User: The target is a zinc finger CGNR domain-containing protein from Amycolatopsis: MTWEKDRPAAAEFHRVPAPLVPVFDFVNTLDARSFGGRSTSDDLADWLGEHTEDEAALAVRLRTALRQLTEANRDGTTKNPAGFAALAAELPLEARVRGLAPVDGGCRGRLEELLASVVIATADGSWARMKTCGAPDCQWVFYDHSKPRNARWCSTAGCGNRMKTRAYRARG

The starting binder is this nanobody: QLQLVESGGGLVQAGGSMRLSCAASGTYFFVRMGWHRQAPGKQRELVAKIFGYVTKYDDSVKGRFTISRDNTKNTVYLQMNSLKVEDTAVYYCAARLRRPGAEDYWGQGTQVTVSS

In silico complex, binder last:
Amino acid sequence: MTWEKDRPAAAEFHRVPAPLVPVFDFVNTLDARSFGGRSTSDDLADWLGEHTEDEAALAVRLRTALRQLTEANRDGTTKNPAGFAALAAELPLEARVRGLAPVDGGCRGRLEELLASVVIATADGSWARMKTCGAPDCQWVFYDHSKPRNARWCSTAGCGNRMKTRAYRARG
Amino acid sequence: QLQLVESGGGLVQAGGSMRLSCAASGTYFFVRMGWHRQAPGKQRELVAKIFGYVTKYDDSVKGRFTISRDNTKNTVYLQMNSLKVEDTAVYYCAARLRRPGAEDYWGQGTQVTVSS
């Protein structure tokens, strides 16, 4: 018996811890899904709001670096992206009794808050669950809620099955 | 299926105010919600959108219209003040899910008519 007729189940949206929701939305402003004839899309300007060209460039660099980290999380590696130290130097943080605070206001400050969230999530272990989908034509960033922490696909029923079928045909 | 239902449209005098609402059926997580409008003989245009806490407005409505959302009710609002005859259009709600490959979902629209 189907219990749902006209809406996806909540589990399809992969619950993300509240401190990581801004990071999840930020990295997924790039939607690189290309299977099924779909073109890629980029909503970064929507996320940034008012911003300068320099801030947009910095945001692209941060998004690229964070997506490389989520790829590393999927693959079980710990290598930092090339140039990460230079990027982090442009996003200064101030230690506070209650955590890490941005130094700057506005758009740059929002980027600094993203980095702070990633640093804190790394320390509490939750960042390792933020992963890029293993399908080369998807690459959606998801949060791995699986008990063994070994999920490789944003959706088992979607990209997981699609990649299983592709691998079977490649063997034959 | 996900449905977006607009309400609050109708007839209003120039200079007046009107509030549009758009509610989503069921329980969904949206990364973006917004309003577009289409006047007779014109292309559909963005009016306002909200992405997280960031809002964007078309220049023609800045200072007069305010978008807001109530995440507890999965509802987005458009408060329209100082209405002009040029604001007459069908107003469409739009929303995008937090999932890969999501396209915008659209409501059926609600007519707003501003009389002089």
């Amino acid at each position: 018996m189907t219990w749902e007729k006209d809406r996806p189940a909540a589990a399809e949206f992969h619950r993300v811890p509240a401190p990581l929701v801004p990071v999840f939305d930020f990295v997924n402003t790039l939607d690189a899904r290309s299977f099924g004839g779909r073109s890629t899309s980029d909503d970064l300007a929507d996320w940034l709001g008012e911003h300068t060209e320099d801030e947009a460039a910095l945001a692209v660099r941060l998004r690229t670096a964070l997506r490389q980290l989520t790829e590393a999380n999927r693959d079980g590696t710990t290598k930092n992206p090339a140039g990460f130290a230079a990027l982090a130097a442009e996003l200064p943080l101030e230690a506070r009794v209650r955590g890490l605070a941005p130094v700057d206001g506005g758009c740059r400050g929002r980027l600094e808050e993203l980095l702070a969230s990633v640093v804190i999530a790394t320390a509490d272990g939750s960042w390792a669950r933020m992963k890029t989908c293993g399908a080369p034509d998807c690459q959606w960033v998801f949060y791995d809620h699986s008990k063994p922490r070994n999920a490789r696909w944003c959706s088992t029923a979607g990209c997981g099955n699609r990649m299983k079928t592709r691998a079977y045909r490649a063997r034959g | 299926q996900l449905q977006l239902v607009e309400s609050g449209g109708g007839l209003v005098q120039a200079g007046g105010s009107m509030r549009l609402s758009c509610a989503a059926s069921g329980t969904y997580f949206f990364v973006r919600m917004g309003w577009h409008r289409q006047a007779p003989g014109k292309q559909r245009e963005l009016v306002a959108k909200i992405f997280g806490y960031v809002t964007k407005y078309d220049d023609s409505v800045k200072g007069r219209f305010t978008i807001s959302r109530d995440n507890t009710k999965n509802t987005v609002y458009l408060q329209m003040n100082s209405l002009k005859v040029e604001d007459t259009a069908v107003y469409y709600c739009a929303a995008r899910l937090r999932r890969p490959g999501a396209e915008d979902y659209w409501g059926q629209g609600t007519q707003v008519t501003v009389s002089s």

How does it sit on the target?

Reply: The structures and binding effects here are a model's presumably reasonable guesses, not measurements. Numbering runs sequentially along each chain, without an antibody scheme.

The nanobody covers a patch of helices and loops. Its Arg32 and Lys49 form salt bridges with target Asp46, its Arg96 with target Asp43, and its Arg98 with target Asp25. Binder Phe51, in CDR2, lies against target Thr29, Asp43, Asp46 and Trp47, while Pro100, in CDR3, rests on target Trp140.

User: Call the best design so far the parent. What happens in a step combining G26A, K49D and L97F?

Reply: It is predicted to impair binding severely. No reliable pose emerges. Binder Gly26 and Leu97 have no steady target contacts in the parent, whereas K49D puts a negative charge where CDR2 pairs with target Asp46. Repulsion is a plausible cause, though the mutations aren't separated.

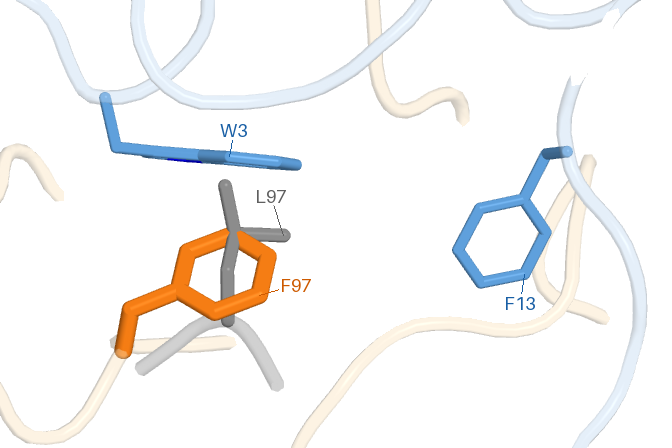
L97F is shown near target Trp3 and Phe13, with the old side chain gray, the new one orange and target residues blue. In every panel, a dashed line is a polar contact in that particular model; only those that persist from model to model count as bonds in the text.

User: What about R32S, in CDR1?

Reply: The calculation strongly disfavors it. Serine is short and neutral, so it cannot replace the arginine's salt bridge to target Asp46, which may be why the model can't place the binder with confidence.

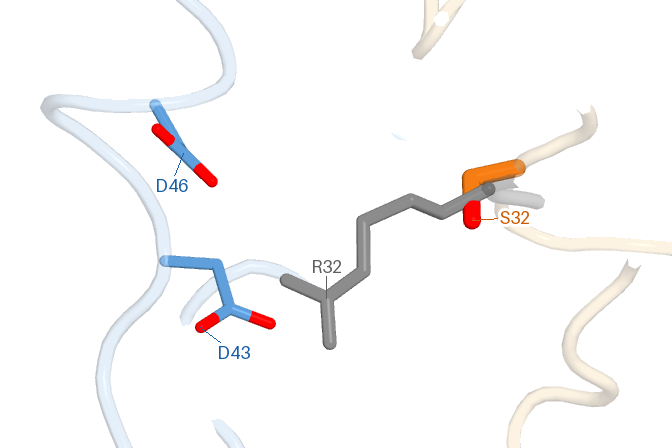
R32S is shown with target Asp43 and Asp46.

User: And V31S next door?

Reply: This variant is more likely to bind, by the model, and becomes the parent. Valine presses against target Asp25, while serine only grazes it. Binder Phe51 gains contact with that aspartate, although binder Arg32 loses its bridge to target Asp46. A small polar residue may suit this charged spot better.

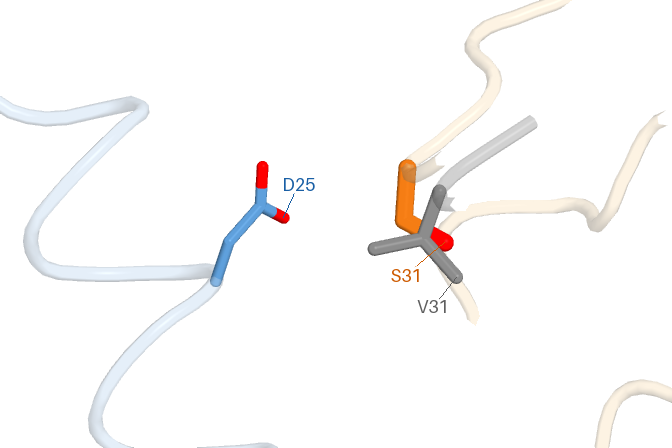
V31S is shown beside target Asp25.

User: With Ser31 in place, what does R98N do?

Reply: It is predicted to diminish binding. The CDR3 arginine bridges to target Asp25 and contacts target His14 and Phe24. Asparagine instead meets target Pro8 and Ala9 in a shifted pose, and binder Lys49 loses its salt bridge. The long, charged side chain probably helps hold the nanobody in position.

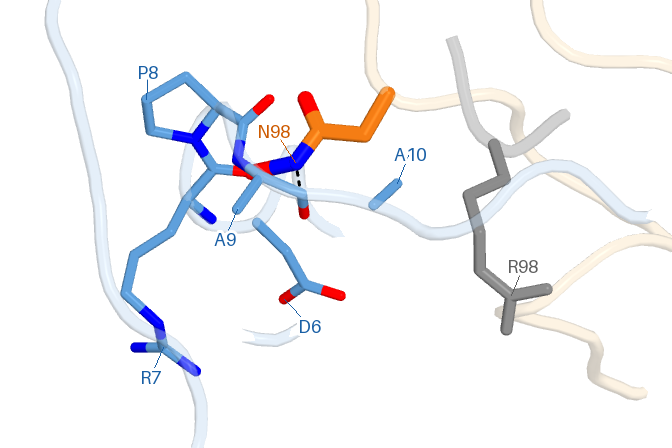
R98N is shown near target Pro8 and Ala9, with the old binder laid onto the new pose.

User: How do R32K and L97P fare together?

Reply: The pair is predicted to improve binding and is carried forward. In the parent, binder Arg32 bridges to target Asp43. Lysine nestles against target Asp43 and Asp46, pairing with each. The pose shifts, bringing binder Arg99 to target Glu4 and binder Tyr105 to target Trp3. Lysine's fit is a tempting explanation, but Pro97 could reshape CDR3 without steadily touching the target.

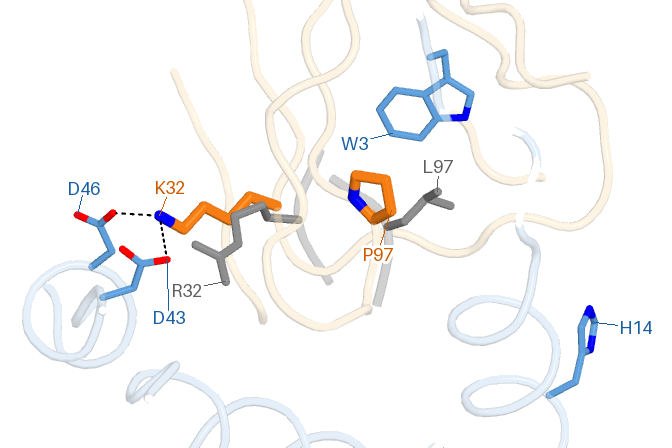
R32K and L97P are shown with target Trp3, His14, Asp43 and Asp46.

User: What comes of F29M, K32R and R99G?

Reply: That design is much less likely to bind, by the model. Binder Met29 only brushes target His14, where phenylalanine sits snugly. Binder Arg32 keeps the salt bridges but loses lysine's close fit, and Gly99 gives up the bridge to target Glu4. Glycine may also loosen CDR3, so no single mutation can be blamed.

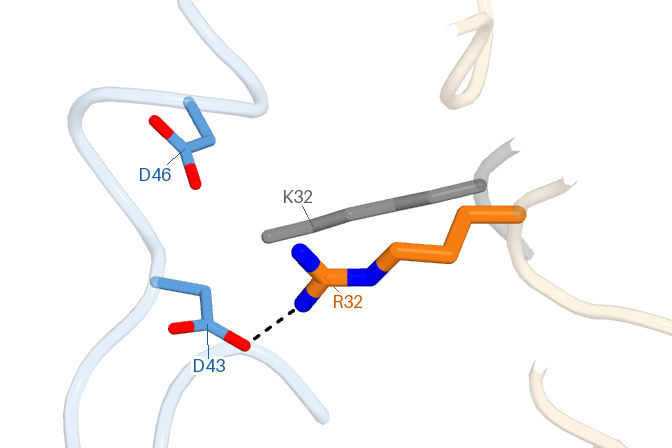
K32R is shown alongside target Asp43 and Asp46.

User: And Y28T with F51Y?

Reply: They are heavily disfavored by the calculation. Binder Thr28 lacks the tyrosine's hydrogen bond to the backbone of target Asp6. Binder Tyr51 stays on target Asp46 and Trp47 but trades target Asp25 and Thr29 for Asp43, and binder Lys32 fits less closely in the shifted pose. The added hydroxyl may displace the ring, though this step doesn't isolate it.

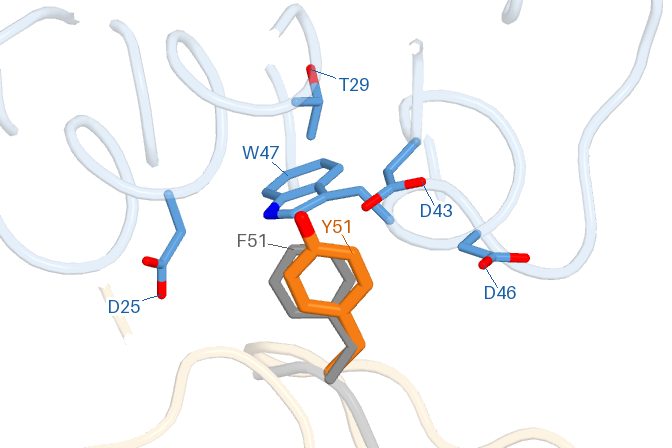
F51Y is shown among target Asp25, Thr29, Asp43, Asp46 and Trp47.

User: What about F51I alone?

Reply: Predicted binding is sharply impaired. Phenylalanine spans target Asp25, Thr29, Asp46 and Trp47, whereas isoleucine yields no dependable pose. Being hydrophobic is apparently not enough, and the site seems to need a broad, flat ring.

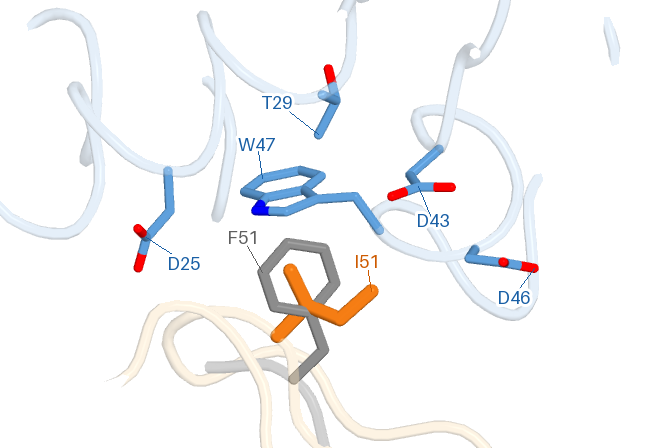
F51I is shown with target Asp25, Thr29, Asp46 and Trp47.

User: How about R98F and D104F, in CDR3?

Reply: Binding is predicted to diminish greatly. The model finds no convincing placement. Phenylalanine might suit target Phe13 and Phe24, which binder Arg98 touches, but it cannot form the salt bridge with target Asp25. Binder Asp104 has no steady contact, though replacing it could affect the loop.

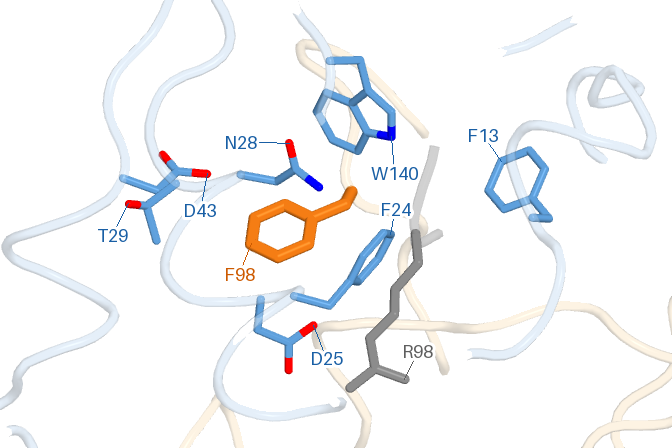
R98F is shown near target Phe13, Phe24 and Asp25.

User: What does T27L do in CDR1?

Reply: The calculation disfavors it. Threonine skims target Arg7 and His14, and leucine skims only the histidine. The pose moves, loosening binder Lys32 against target Asp46 and parting binder Tyr105 from target Trp3. The faint local contacts don't explain that movement.

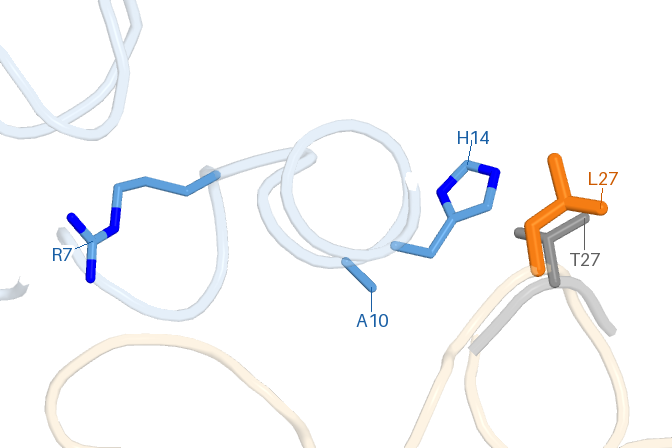
T27L is shown with target Arg7, Ala10 and His14.

User: And F51K plus R99F?

Reply: By the model, this variant is far less likely to bind. It has no trustworthy pose. Despite the acidic surroundings, lysine probably cannot stand in for the ring against target Trp47, in keeping with F51I. R99F also removes the bridge to target Glu4.

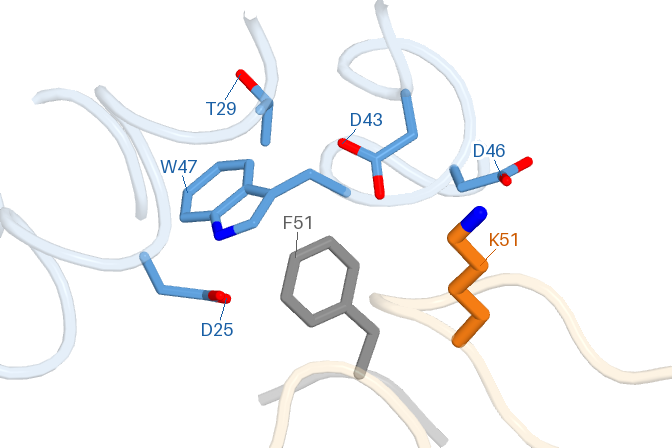
F51K is shown among target Asp25, Thr29, Asp43, Asp46 and Trp47.

User: What happens with T27H?

Reply: Predicted binding is essentially unchanged, so the parent stays. Histidine lightly touches target Ala10 in place of Arg7 and His14. The pose shifts and binder Tyr105 leaves target Trp3, suggesting that this contact is dispensable.

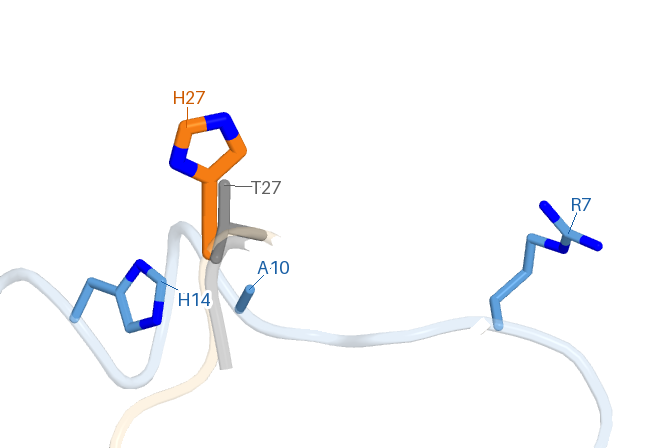
T27H is shown near target Arg7, Ala10 and His14.

User: How do F29Y and Y105F compare with the parent?

Reply: The calculation neither favors nor disfavors them, and they aren't kept. Binder residue 29 swaps firm contact with target His14 for a glancing one with Phe13, and binder residue 105 leaves target Trp3 to graze Arg7. These contacts appear to tolerate change.

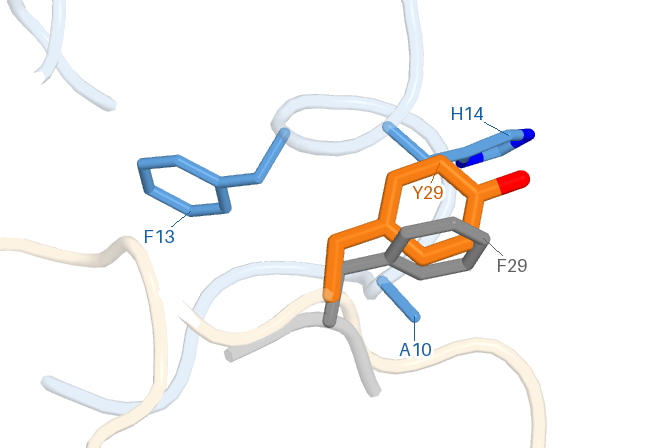
F29Y is shown with target Ala10, Phe13 and His14.

User: And Y28S?

Reply: It is about as likely to bind, by the model, and the parent stands. Serine loses the hydrogen bond to target Asp6, and binder Arg99 loses its bridge to target Glu4, so neither seems essential. That points toward F51Y as the costlier partner of Y28T, although serine and threonine may behave differently.

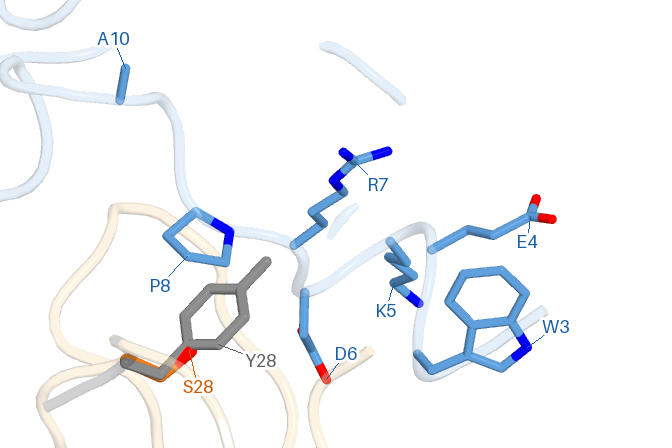
Y28S is shown near target Glu4, Asp6, Arg7 and Pro8.

User: What about R96E with R98Q?

Reply: Together they are predicted to impair binding badly. The binder's arginines bridge to target Asp43 and Asp25, respectively. Its Glu96 makes no steady contact, and its Gln98 only brushes residues such as target Asp31 and Trp140. The pose shifts, and binder Lys32 loses its bridge to target Asp46. CDR3 probably needs positive charge facing this acidic surface.

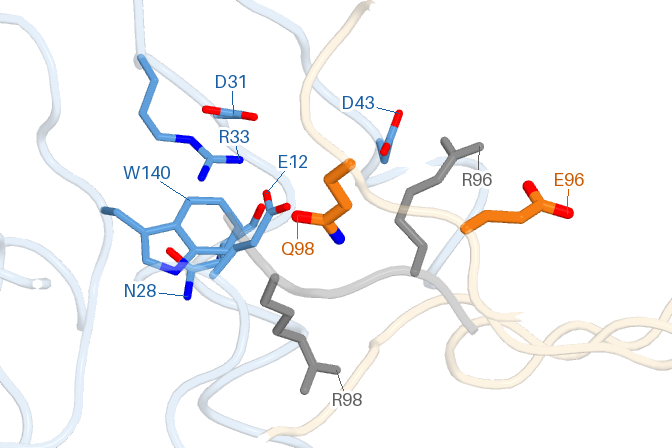
R96E and R98Q are shown with target Asp31, Asp43 and Trp140, with the old binder laid onto the new pose.

User: How does S31P fare?

Reply: It is strongly disfavored by the calculation. No credible pose remains, and serine's slight contact with target Asp25 hardly explains that. Proline restricts the backbone and lacks an amide hydrogen, so it may distort CDR1 right beside Lys32.

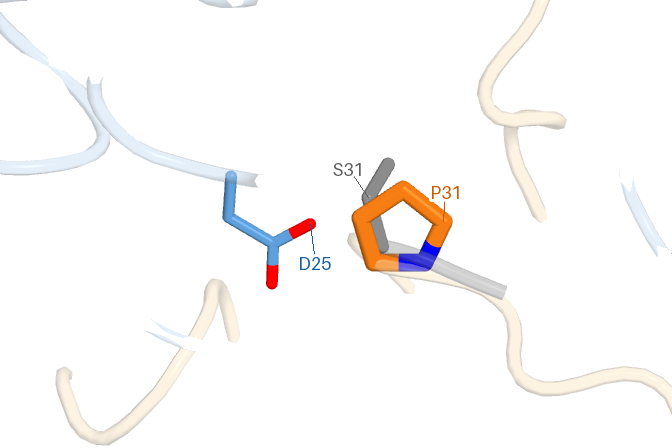
S31P is shown near target Asp25, with the variant laid onto the parent's pose.

User: What do F29S, P97L and R99L do?

Reply: They are predicted to boost binding, making this the new parent. In a shifted pose, binder Ser29 lies against target Phe13, whereas the phenylalanine meets His14. Binder Leu99 gives up the bridge to target Glu4 and grazes target Trp140, and the restored Leu97 has no steady contact. The contacts don't clearly explain the gain, and no mutation can be credited alone.

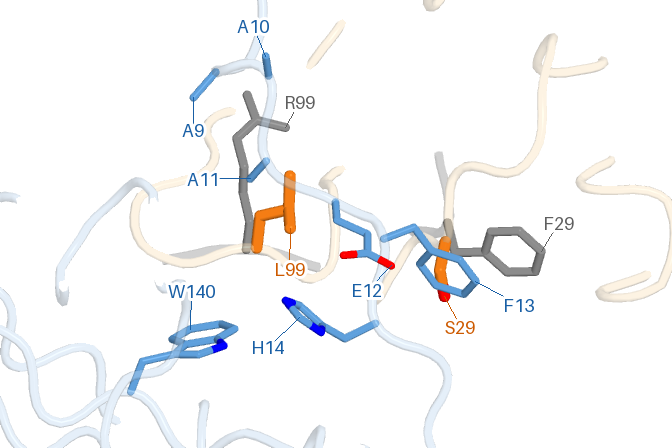
R99L and F29S are shown with target Phe13, His14 and Trp140.

User: Which design ranks highest overall?

Reply: That parent, which differs from the start by F29S, V31S, R32K and R99L: QLQLVESGGGLVQAGGSMRLSCAASGTYSFSKMGWHRQAPGKQRELVAKIFGYVTKYDDSVKGRFTISRDNTKNTVYLQMNSLKVEDTAVYYCAARLRLPGAEDYWGQGTQVTVSS

By the model, it is far more likely to bind than the starting design, and its predicted interface is moderately confident.

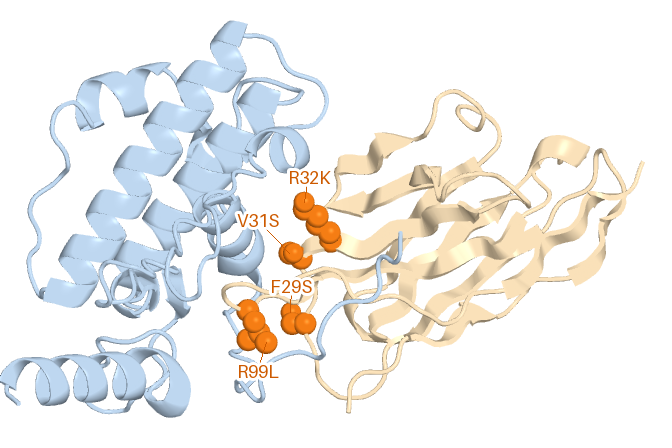
The whole final complex is shown with the target pale blue, the binder pale orange and side chains that differ from the start as orange spheres.

User: So what does this target want from a binder?

Reply: The predictions favor positive charges around an aromatic ring. Binder Lys32 pairs with target Asp43 and Asp46, binder Lys49 with target Asp46, binder Arg96 with target Asp43, and binder Arg98 with target Asp25. Single mutations support the charges at 32 and 98, while the case for 49 and 96 rests on contacts and combined changes. Binder Phe51 supplies the ring against target Thr29 and Trp47, and binder Pro100 sits against target Arg33 and Trp140.

Elsewhere on the binder, the calculation prefers serine at 31 to valine or proline, and it accepts some variety at 28, 29, 99 and 105. It argues against leucine at 27, against replacing Phe51, and against neutralizing or reversing the charges that face the target's aspartates.